The target is a bacterial HTH arsR-type domain-containing protein: MQDTLSHIFFALSDPTRRSLLEALSRGDATVSDLASPLLKQMSLPAITKHIKVLVNAGLVTKSVDAQFRQCSINHEAFKDVTDWMEQYRLLWGERFDRLDAYLLNTSKQKDKSRHKETQTFKKRKS

The starting binder is an antibody Fv: VH: EVQLVQSGAEVKKPGESLKISCKGSGYTSTDYSIGWVRQMPGKGLEWMGVINVGKGVSRYSPSFQGQVTISADKSISTAYLQWSSLKASDTAMYYCARTVTSKYGNTDYYYMDVWGKGTTVTVSS VL: QSVLTQPPSASGTPGQRVTISCSGSSSNIGDDPVYWYQQLPGTAPKLFIYRNDERPSGVPDRFSGSKSGTSASLAISGLRSEDEADYYCAAYDDSLDAIVFGTGTKVTVL

Backbone model:
């Protein structure tokens, strides 16, 4: 795990860490506030390690606001993941467009596909 | 030069109220926080809480929540530590310290860089 | 648990190296920088090390700090009689949402 994207995917691969991000999507919180609902299932050191993984990946920041150190989602950090996934989405869209053109060119075959895939896209990565 | 000037020593009886002060100079007081630290006779340092002098927002260590009041008057760059009813166990040295926030990576940290000389509070019957 | 533990005392002769440990946890030293304060007898504490290993202006370079895992260390090389003082580590603790101080180490110069 040497690059930013790998750190982010590692951080997102754990259901506890995803639930912490979901909680933070509803508002900033101290570490103790984030930990409180999880203390029934796991130790405080274990929860703190999960938060550390999120901070190291850049998905969470700890900032001082009104004398409380609070965890916040770093929305900008998710851009790396969405950009990477968009490359693959564009590739699939291009394949689908080529398949559509092929099927149209063989219209003598009574192969009238009336429905397409769930993806309605023509985006290209520039 | 950055200085924190604390009010003078206090001798009180149990049940009395007390408000001690810490006046900052040589810096813009609204840009920093002031922390309070207790040191009981012969003991170590205990962080009590902090106040942002500009915003007037205070925060307490769990051990001191509800035991003291931390306040500030930004117009005179002064923070206060206050008891409504002193106990003999409040006998201690009380320091104020300027608290600096610094950023490192994805985390803000804060620490105390400049200290006042302390205010001795003695509570005895 | 979450309290920073230091040895109560340390001693050396002039010129020796003295090391003070500070033992914490993942909720404080494990994630946060360590600060060190010197308190000369009868005086207020003074910041000697910040951010694990940095010295403020005016602090001699014979004072050095380090951190590994959940522990930190202050070293005094070339011990002098003026170094006789109490030394406290400090860090922010996420479980308490507060700054915590170590238990303190009295350094004696023999």
């Amino acid at each position: 795990m040497q690059d930013t994207l790998s750190h982010i995917f590692f951080a997102l691969s754990d259901p506890t860490r995803r639930s912490l991000l979901e909680a933070l999507s509803r508002g900033d919180a101290t570490v103790s506030d984030l930990a409180s609902p999880l203390l029934k299932q796991m130790s405080l050191p274990a929860i703190t390690k999960h938060i550390k993984v999120l901070v190291n990946a850049g998905l969470v920041t700890k900032s001082v606001d009104a004398q409380f150190r609070q965890c916040s989602i770093n929305h900008e950090a998710f851009k790396d993941v969405t950009d990477w996934m968009e490359q693959y989405r564009l590739l699939w869209g291009e394949r689908f467009d080529r398949l559509d053109a092929y099927l149209l060119n063989t219209s003598k075959q009574k192969d009238k596909s009336r429905h397409k895939e769930t993806q309605t896209f023509k985006k290209r990565k520039s | 030069e950055v200085q924190l000037v604390q009010s003078g020593a206090e001798v009180k009886k149990p049940g009395e109220s007390l408000k001690i002060s810490c006046k900052g100079s040589g810096y813009t007081s609204t840009d920093y926080s002031i922390g309070w630290v207790r040191q009981m006779p012969g003991k170590g340092l205990e962080w009590m809480g902090v106040i942002n002098v500009g915003k007037g927002v205070s925060r307490y260590s769990p051990s001191f929540q509800g035991q003291v009041t931390i306040s500030a008057d930004k117009s005179i760059s002064t923070a206060y530590l206050q008891w409504s009813s002193l106990k003999a166990s409040d006998t201690a040295m009380y320091y104020c310290a300027r608290t600096v926030t610094s950023k490192y990576g994805n985390t803000d940290y804060y620490y105390m860089d400049v200290w006042g000389k302390g205010t001795t509070v003695t509570v005895s019957s | 648990q979450s309290v920073l533990t230091q040895p109560p005392s340390a001693s050396g002769t002039p010129g020796q190296r003295v090391t003070i440990s500070c033992s914490g946890s993942s909720s404080n030293i494990g994630d946060d920088p360590v600060y060190w304060y010197q308190q000369l007898p009868g005086t207020a504490p003074k910041l000697f090390i910040y951010r694990n290993d940095e010295r403020p202006s005016g602090v001699p370079d014979r004072f050095s700090g380090s951190k590994s895992g959940t522990s930190a260390s202050l070293a005094i090389s070339g011990l002098r009689s003026e170094d006789e003082a109490d030394y406290y580590c400090a860090a922010y603790d996420d479980s308490l949402d507060a700054i915590v101080f170590g238990t303190g180490t009295k350094v004696t110069v023999l």

Numbering runs sequentially along each chain. Binder residues carry the prefix VH or VL, and unprefixed residues belong to the target. Every structure here is a model, and every outcome reflects a computed assessment of the interface rather than a measured affinity.

The site includes two strands, V60 to D65 and F68 to R69, joined by a loop at A66 and Q67. Beside them lie helical residues, including V31, L44, T48 and K52. In the starting model, CDR-H3 runs along K62 to V64, CDR-H1 and CDR-H2 gather around Q67, and VL aspartates face K52, K62 and R69. Each trial modifies the parent, meaning the best design so far.

Trial 1 combines VH N52H and VH Y110W, and computed binding goes down. In the parent, VH N52 rests against Q67 and VH Y110 against V64. Both replacements are bulkier, but the variant has no reliable docked structure, so crowding at either position is only a possibility.

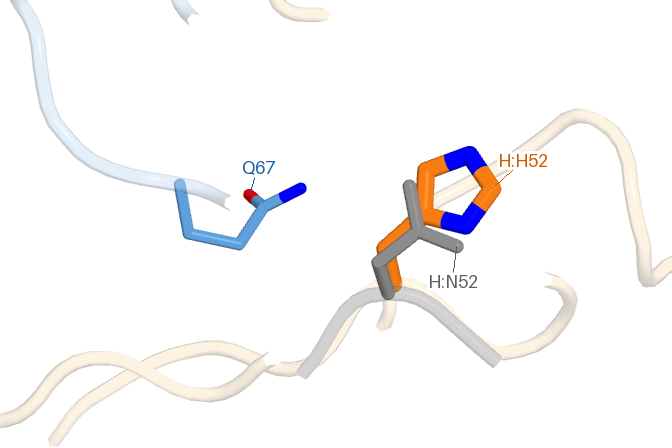
VH N52H is overlaid on the parent's pose near Q67, with the old side chain gray, the new one orange and target residues blue. Here and below, any dashes link polar atoms that lie close in one sampled model; the text counts only contacts that most of the models share.

Trial 2, VH V50S with VL D31S, is disfavored by the calculation. The serines replace a valine that packs against Q67 and an aspartate that forms a salt bridge with K52. Nonpolar surface and charge are removed together, and the variant's placement is too uncertain to show which matters.

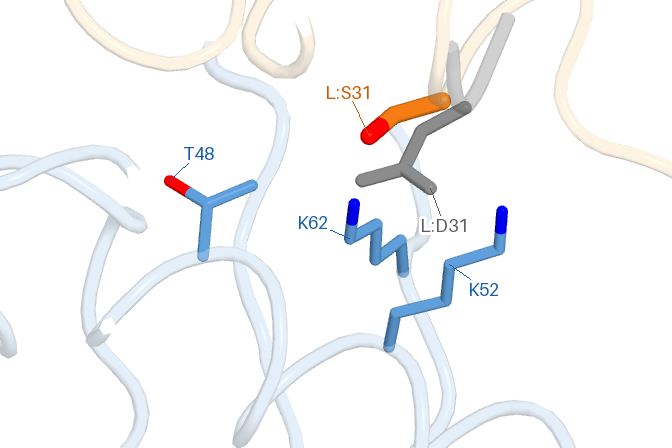
VL D31S is overlaid on the parent's pose beside T48, K52 and K62.

With VH I34L and VH K55L, trial 3 is predicted to bind more weakly. Neither original residue touches the target consistently, and no dependable complex emerges, so the contacts do not explain the loss.

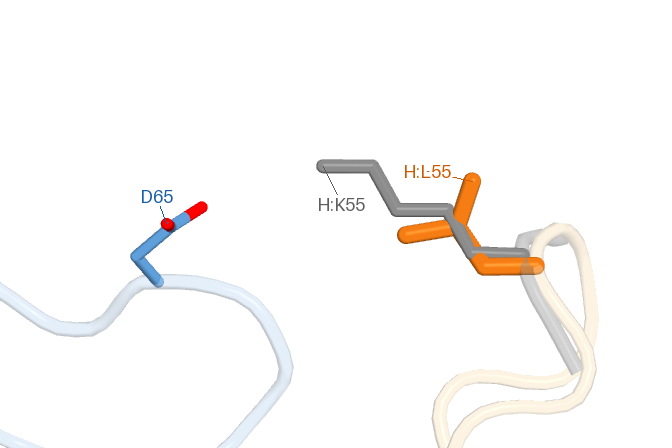
VH K55L is overlaid on the parent's pose near D65.

Trial 4 introduces VH N106W, VL S26N and VL D94G, a set expected to hurt binding. In the parent, VH N106 hydrogen-bonds to the backbones of V55 and K62 and packs against T61. VL D94 touches V31 and forms salt bridges with K62 and R69, while VL S26 only grazes P45 and T48. The variant cannot be placed reliably, but a bulky indole at a polar contact and a missing carboxylate are both plausible costs.

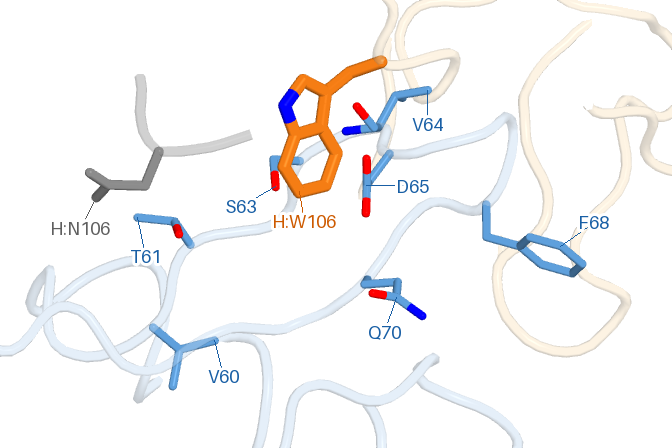
VH N106W is overlaid on the parent's pose near T61, S63 and V64.

In trial 5, VH D108E and VL S27G leave computed binding essentially unchanged. The longer glutamate in CDR-H3 retains the hydrogen bonds to K62, V64 and R69 and the packing on S63, though it stops packing on V64. VH Y110 gains a hydrogen bond to the Q67 backbone, and VL position 27 has no steady contact before or after. The starting design remains the parent.

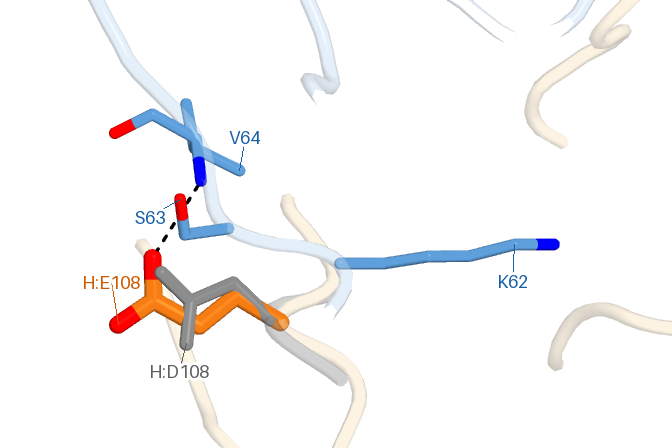
VH D108E is shown with K62, S63 and V64.

Trial 6 pairs VL G30P with VL D94N and is predicted to bind worse. Asparagine resembles aspartate in shape but is neutral, so it cannot form the salt bridges to K62 and R69. Proline restricts the CDR-L1 backbone where VL G30 brushes K52. Either could be responsible, and the model settles on no trustworthy arrangement.

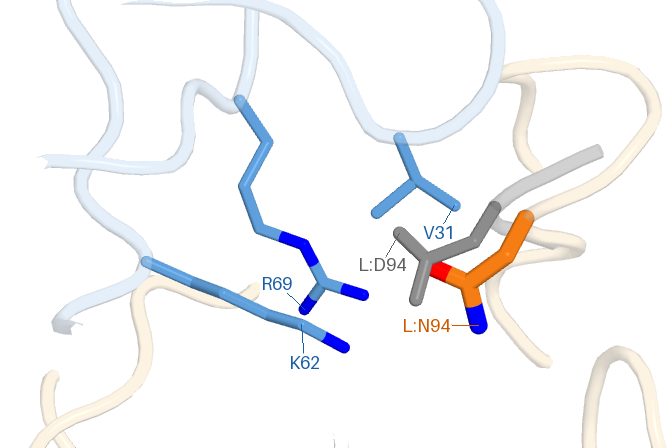
VL D94N is overlaid on the parent's pose beside V31, K62 and R69.

Computed binding falls in trial 7, which makes VL D31T and VL Y92D. The first substitution removes the charge paired with K52, and the second removes an aromatic ring lying against R69. Aspartate might seem a natural partner for arginine, but it lacks tyrosine's broad packing surface. With the docking uncertain, this explanation remains tentative.

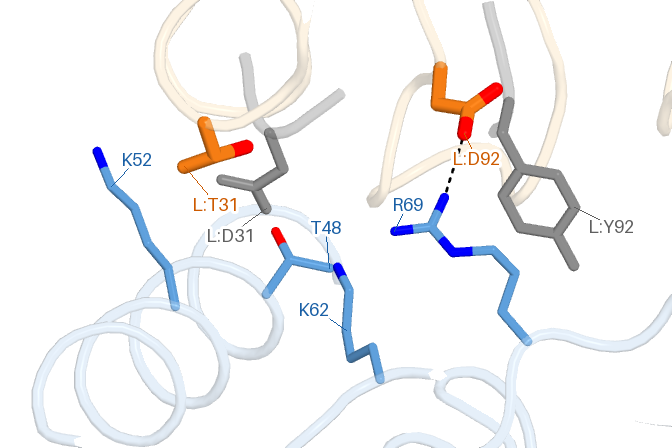
VL D31T and VL Y92D are shown with T48, K52, K62 and R69.

Trial 8 joins VH R59K to VH D108E, and computed binding goes up. The lysine in CDR-H2 keeps arginine's hydrogen bond to the Q67 backbone and its packing on Q67 and F68. The glutamate likewise keeps the aspartate's contacts.

The differences appear elsewhere. VH K55 forms a salt bridge with D65, and VH Y110 now packs on Q67 and hydrogen-bonds to its backbone. VH T107 loses contact with R69, and the VL D31 salt bridge moves from K52 to K62. These conservative substitutions may let the loops settle more closely around the strands. Trial 5 hints that the lysine contributes, but it also altered VL S27, so the comparison is imperfect. Both substitutions pass into the new parent.

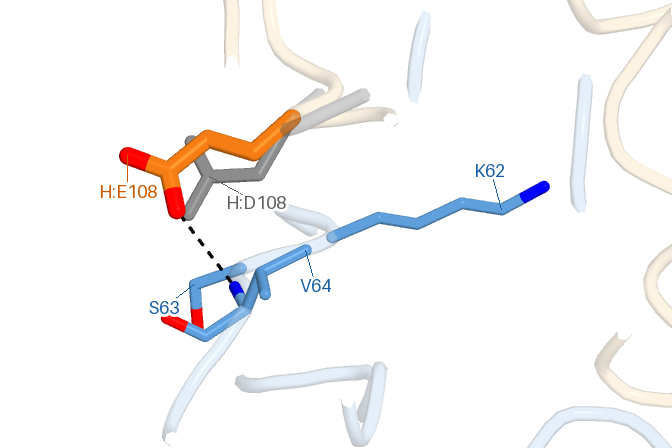
VH D108E is shown against K62, S63 and V64.

Trial 9, VH T107Q with VH E108N, is strongly disfavored by the calculation. In the parent, VH T107 packs on K62, and VH E108 pairs with the K62 backbone and hydrogen-bonds to the V64 backbone. No reliable complex is obtained. Backbone atoms survive these substitutions, so the result suggests that the side chains help hold CDR-H3 in register with the strand.

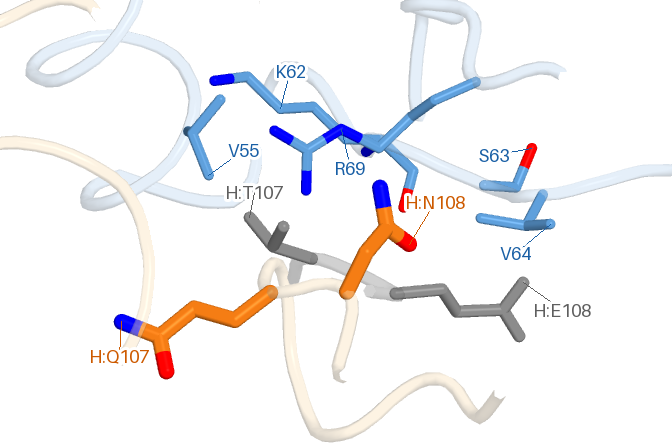
VH T107Q and VH E108N are overlaid on the parent's pose near K62, S63, V64 and R69.

Trial 10 makes VH T101L, VH Y110W and VL S95L, and is predicted to bind about as well as the parent. VH L101 packs on V64 as the threonine does. The tryptophan gives up a hydrogen bond to Q67 but extends its packing from V64 and Q67 to F68 and R69. VL L95 reaches L44 while losing a backbone hydrogen bond to S32. Elsewhere, VH V57 gains contact with Q67, VH K55 leaves D65, and VH E108 stops packing on V64. Gains and losses may cancel, and the parent is retained.

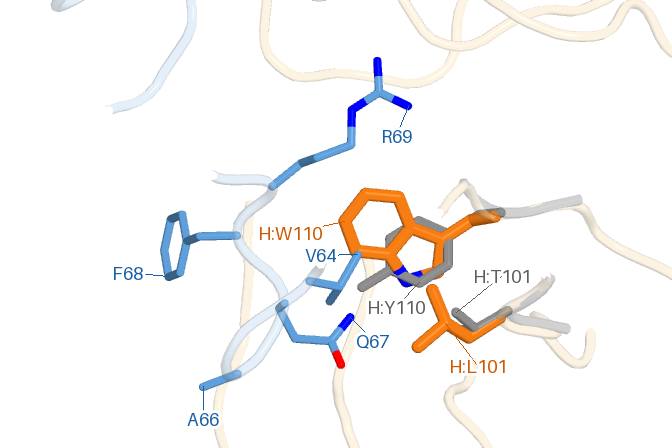
VH Y110W and VH T101L are shown with V64, Q67, F68 and R69.

For VH E108G and VL D94Y in trial 11, computed binding drops sharply. Glycine removes the side chain lying along S63 and V64 and may loosen CDR-H3. Tyrosine puts a large neutral ring where a carboxylate bridges K62 and R69. The variant has no credible docked position, and the two effects cannot be separated.

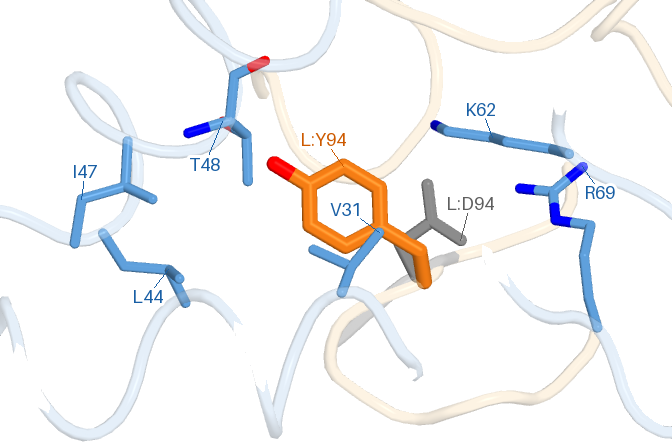
VL D94Y is overlaid on the parent's pose near V31, L44, K62 and R69.

Trial 12 combines VL D31T with VL D97G and is predicted to bind much worse. VL D31 packs on K52 and pairs with K62, whereas VL D97 only skims R69. Removing both charges may weaken attraction to this basic surface, or glycine may unsettle CDR-L3. The modelled complex is too uncertain to decide.

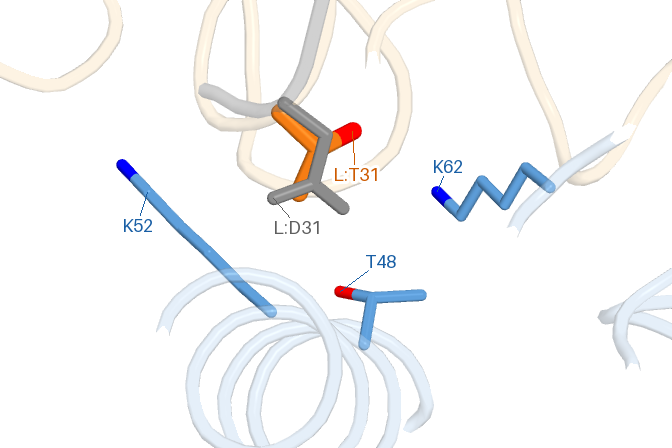
VL D31T is overlaid on the parent's pose beside T48, K52 and K62.

With VL D31S and VL S95L, trial 13 is predicted to bind more tightly. VL S31 gives up the aspartate's contacts and only lightly touches T48 and K62, so that salt bridge is evidently dispensable here. In CDR-L3, VL L95 exchanges the hydrogen bond to S32 for packing on L44, a good match between nonpolar side chains. Each substitution has appeared before in other company without a gain, so neither can take sole credit. Both are carried forward.

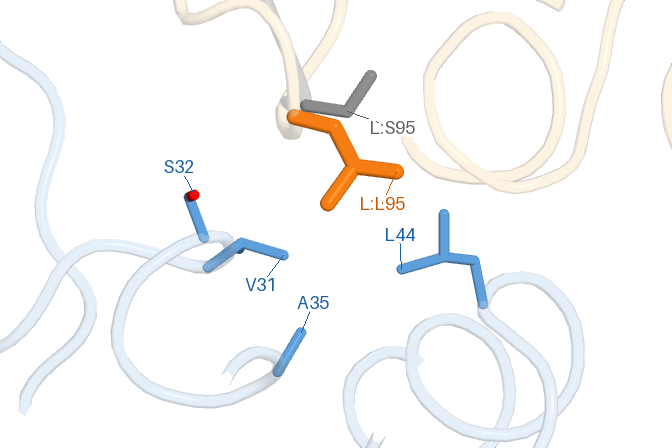
VL S95L is shown with V31, S32, A35 and L44.

Trial 14, VH Y109D with VL S31D, is expected to hurt binding considerably, and it yields no dependable complex. The VL substitution restores an aspartate that earlier parents accommodate, which casts suspicion on the VH substitution. VH Y109 has only marginal contact with V64 and R69, so its ring may instead support the shape of CDR-H3.

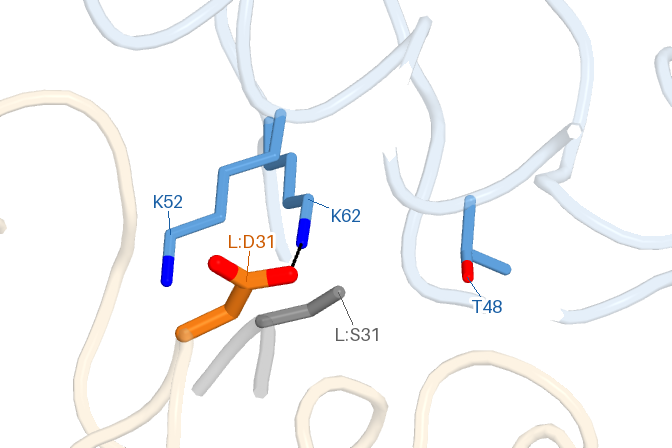
VL S31D is shown with T48, K52 and K62.

The calculation heavily disfavors trial 15, which introduces VH V50N, VL D94Y and VL L95M. These alter a close contact with Q67, the salt bridges to K62 and R69, and the packing on L44, respectively. The new contacts cannot be established, but every variant lacking VL D94 has now lost ground, always alongside other substitutions.

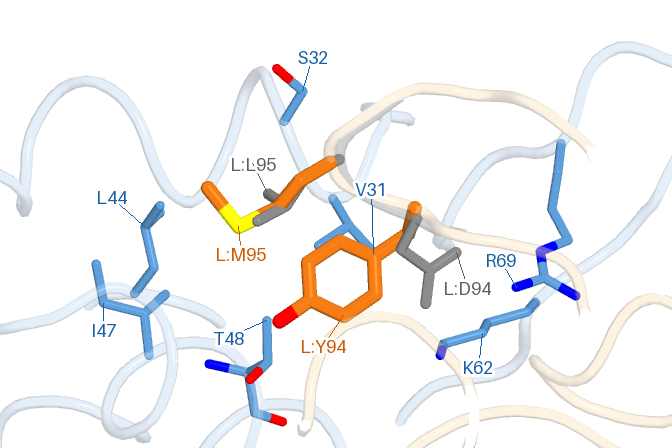
VL D94Y and VL L95M are overlaid on the parent's pose near V31, L44, K62 and R69.

In trial 16, VH V50P, VL S27K and VL D97E send computed binding far down. VH V50 packs on Q67 and hydrogen-bonds to it through its backbone, a geometry proline could distort. VL S27 just reaches T48, and a lysine there would add positive charge near an already basic surface. VL D97 scarcely meets S32. These are possibilities only, since the variant's docking is unresolved.

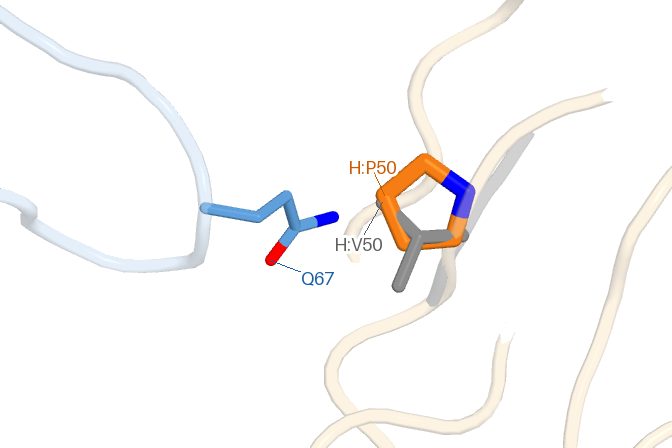
VH V50P is overlaid on the parent's pose beside Q67.

Trial 17 brings together VH V50S, VH Y109F and VH Y110W, and is predicted to bind better. VH S50 hydrogen-bonds to Q67 without the valine's packing, while VH N52 gains both packing and a backbone hydrogen bond there. VH F109 keeps an aromatic ring and its slight contact with V64 and R69. VH W110 again trades tyrosine's hydrogen bond for a broad surface across V64, Q67, F68 and R69.

The smaller serine may make room for the larger indole around Q67. That would fit the lack of gain when they appear separately in trials 1, 2 and 10, although no variant isolates the pair. All three substitutions are kept.

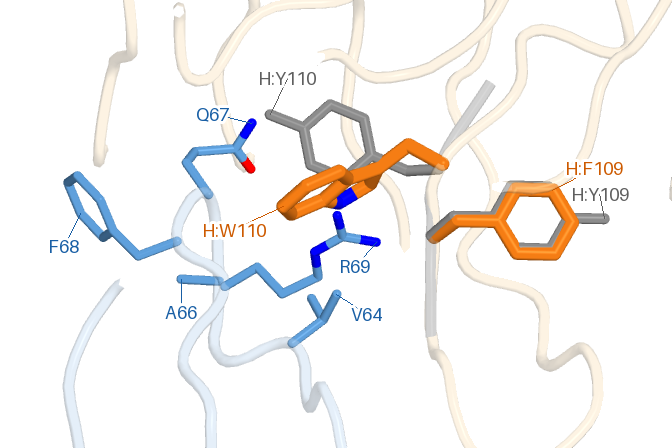
VH Y110W and VH Y109F are shown with V64, Q67, F68 and R69.

The trial 17 variant is the best design overall. It carries V50S, R59K, D108E, Y109F and Y110W in VH, and D31S and S95L in VL. Its interface is modelled with confidence, and it is predicted to bind far better than the starting Fv.

Its sequence is: VH: EVQLVQSGAEVKKPGESLKISCKGSGYTSTDYSIGWVRQMPGKGLEWMGSINVGKGVSKYSPSFQGQVTISADKSISTAYLQWSSLKASDTAMYYCARTVTSKYGNTEFWYMDVWGKGTTVTVSS VL: QSVLTQPPSASGTPGQRVTISCSGSSSNIGSDPVYWYQQLPGTAPKLFIYRNDERPSGVPDRFSGSKSGTSASLAISGLRSEDEADYYCAAYDDLLDAIVFGTGTKVTVL

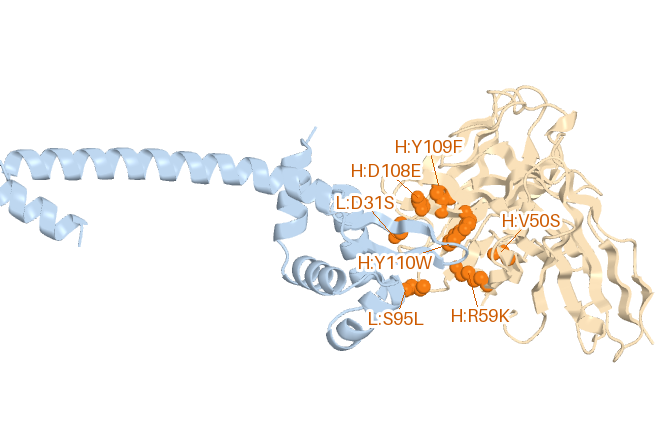
The final complex shows the target in pale blue, the binder in pale orange and the side chains that differ from the start as orange spheres.

Against this target, the predictions favor a CDR-H3 that follows the strand from T61 to V64, with compact polar residues at VH 106 and 107 and an acidic residue at VH 108. They favor aromatic rings at VH 109 and 110, with tryptophan at the latter spanning V64, Q67, F68 and R69. Around Q67, the preferred design places hydrogen-bonding partners, VH S33, S50, N52 and K59, while VH K55 pairs with D65. On the other side, VL D32 and VL D94 meet the positive charges of K62 and R69, VL Y92 lies against R69, and VL L95 supplies nonpolar packing for L44. A charge at VL 31 is optional.

The predictions disfavor combinations that neutralize VL 94 or VH 108, replace the rings at VL 92 or VH 109 with aspartate, or put proline at VL 30 or VH 50. Because every trial changes more than one residue, these preferences depend on context: a substitution found in a disfavored variant can still belong in a favored one.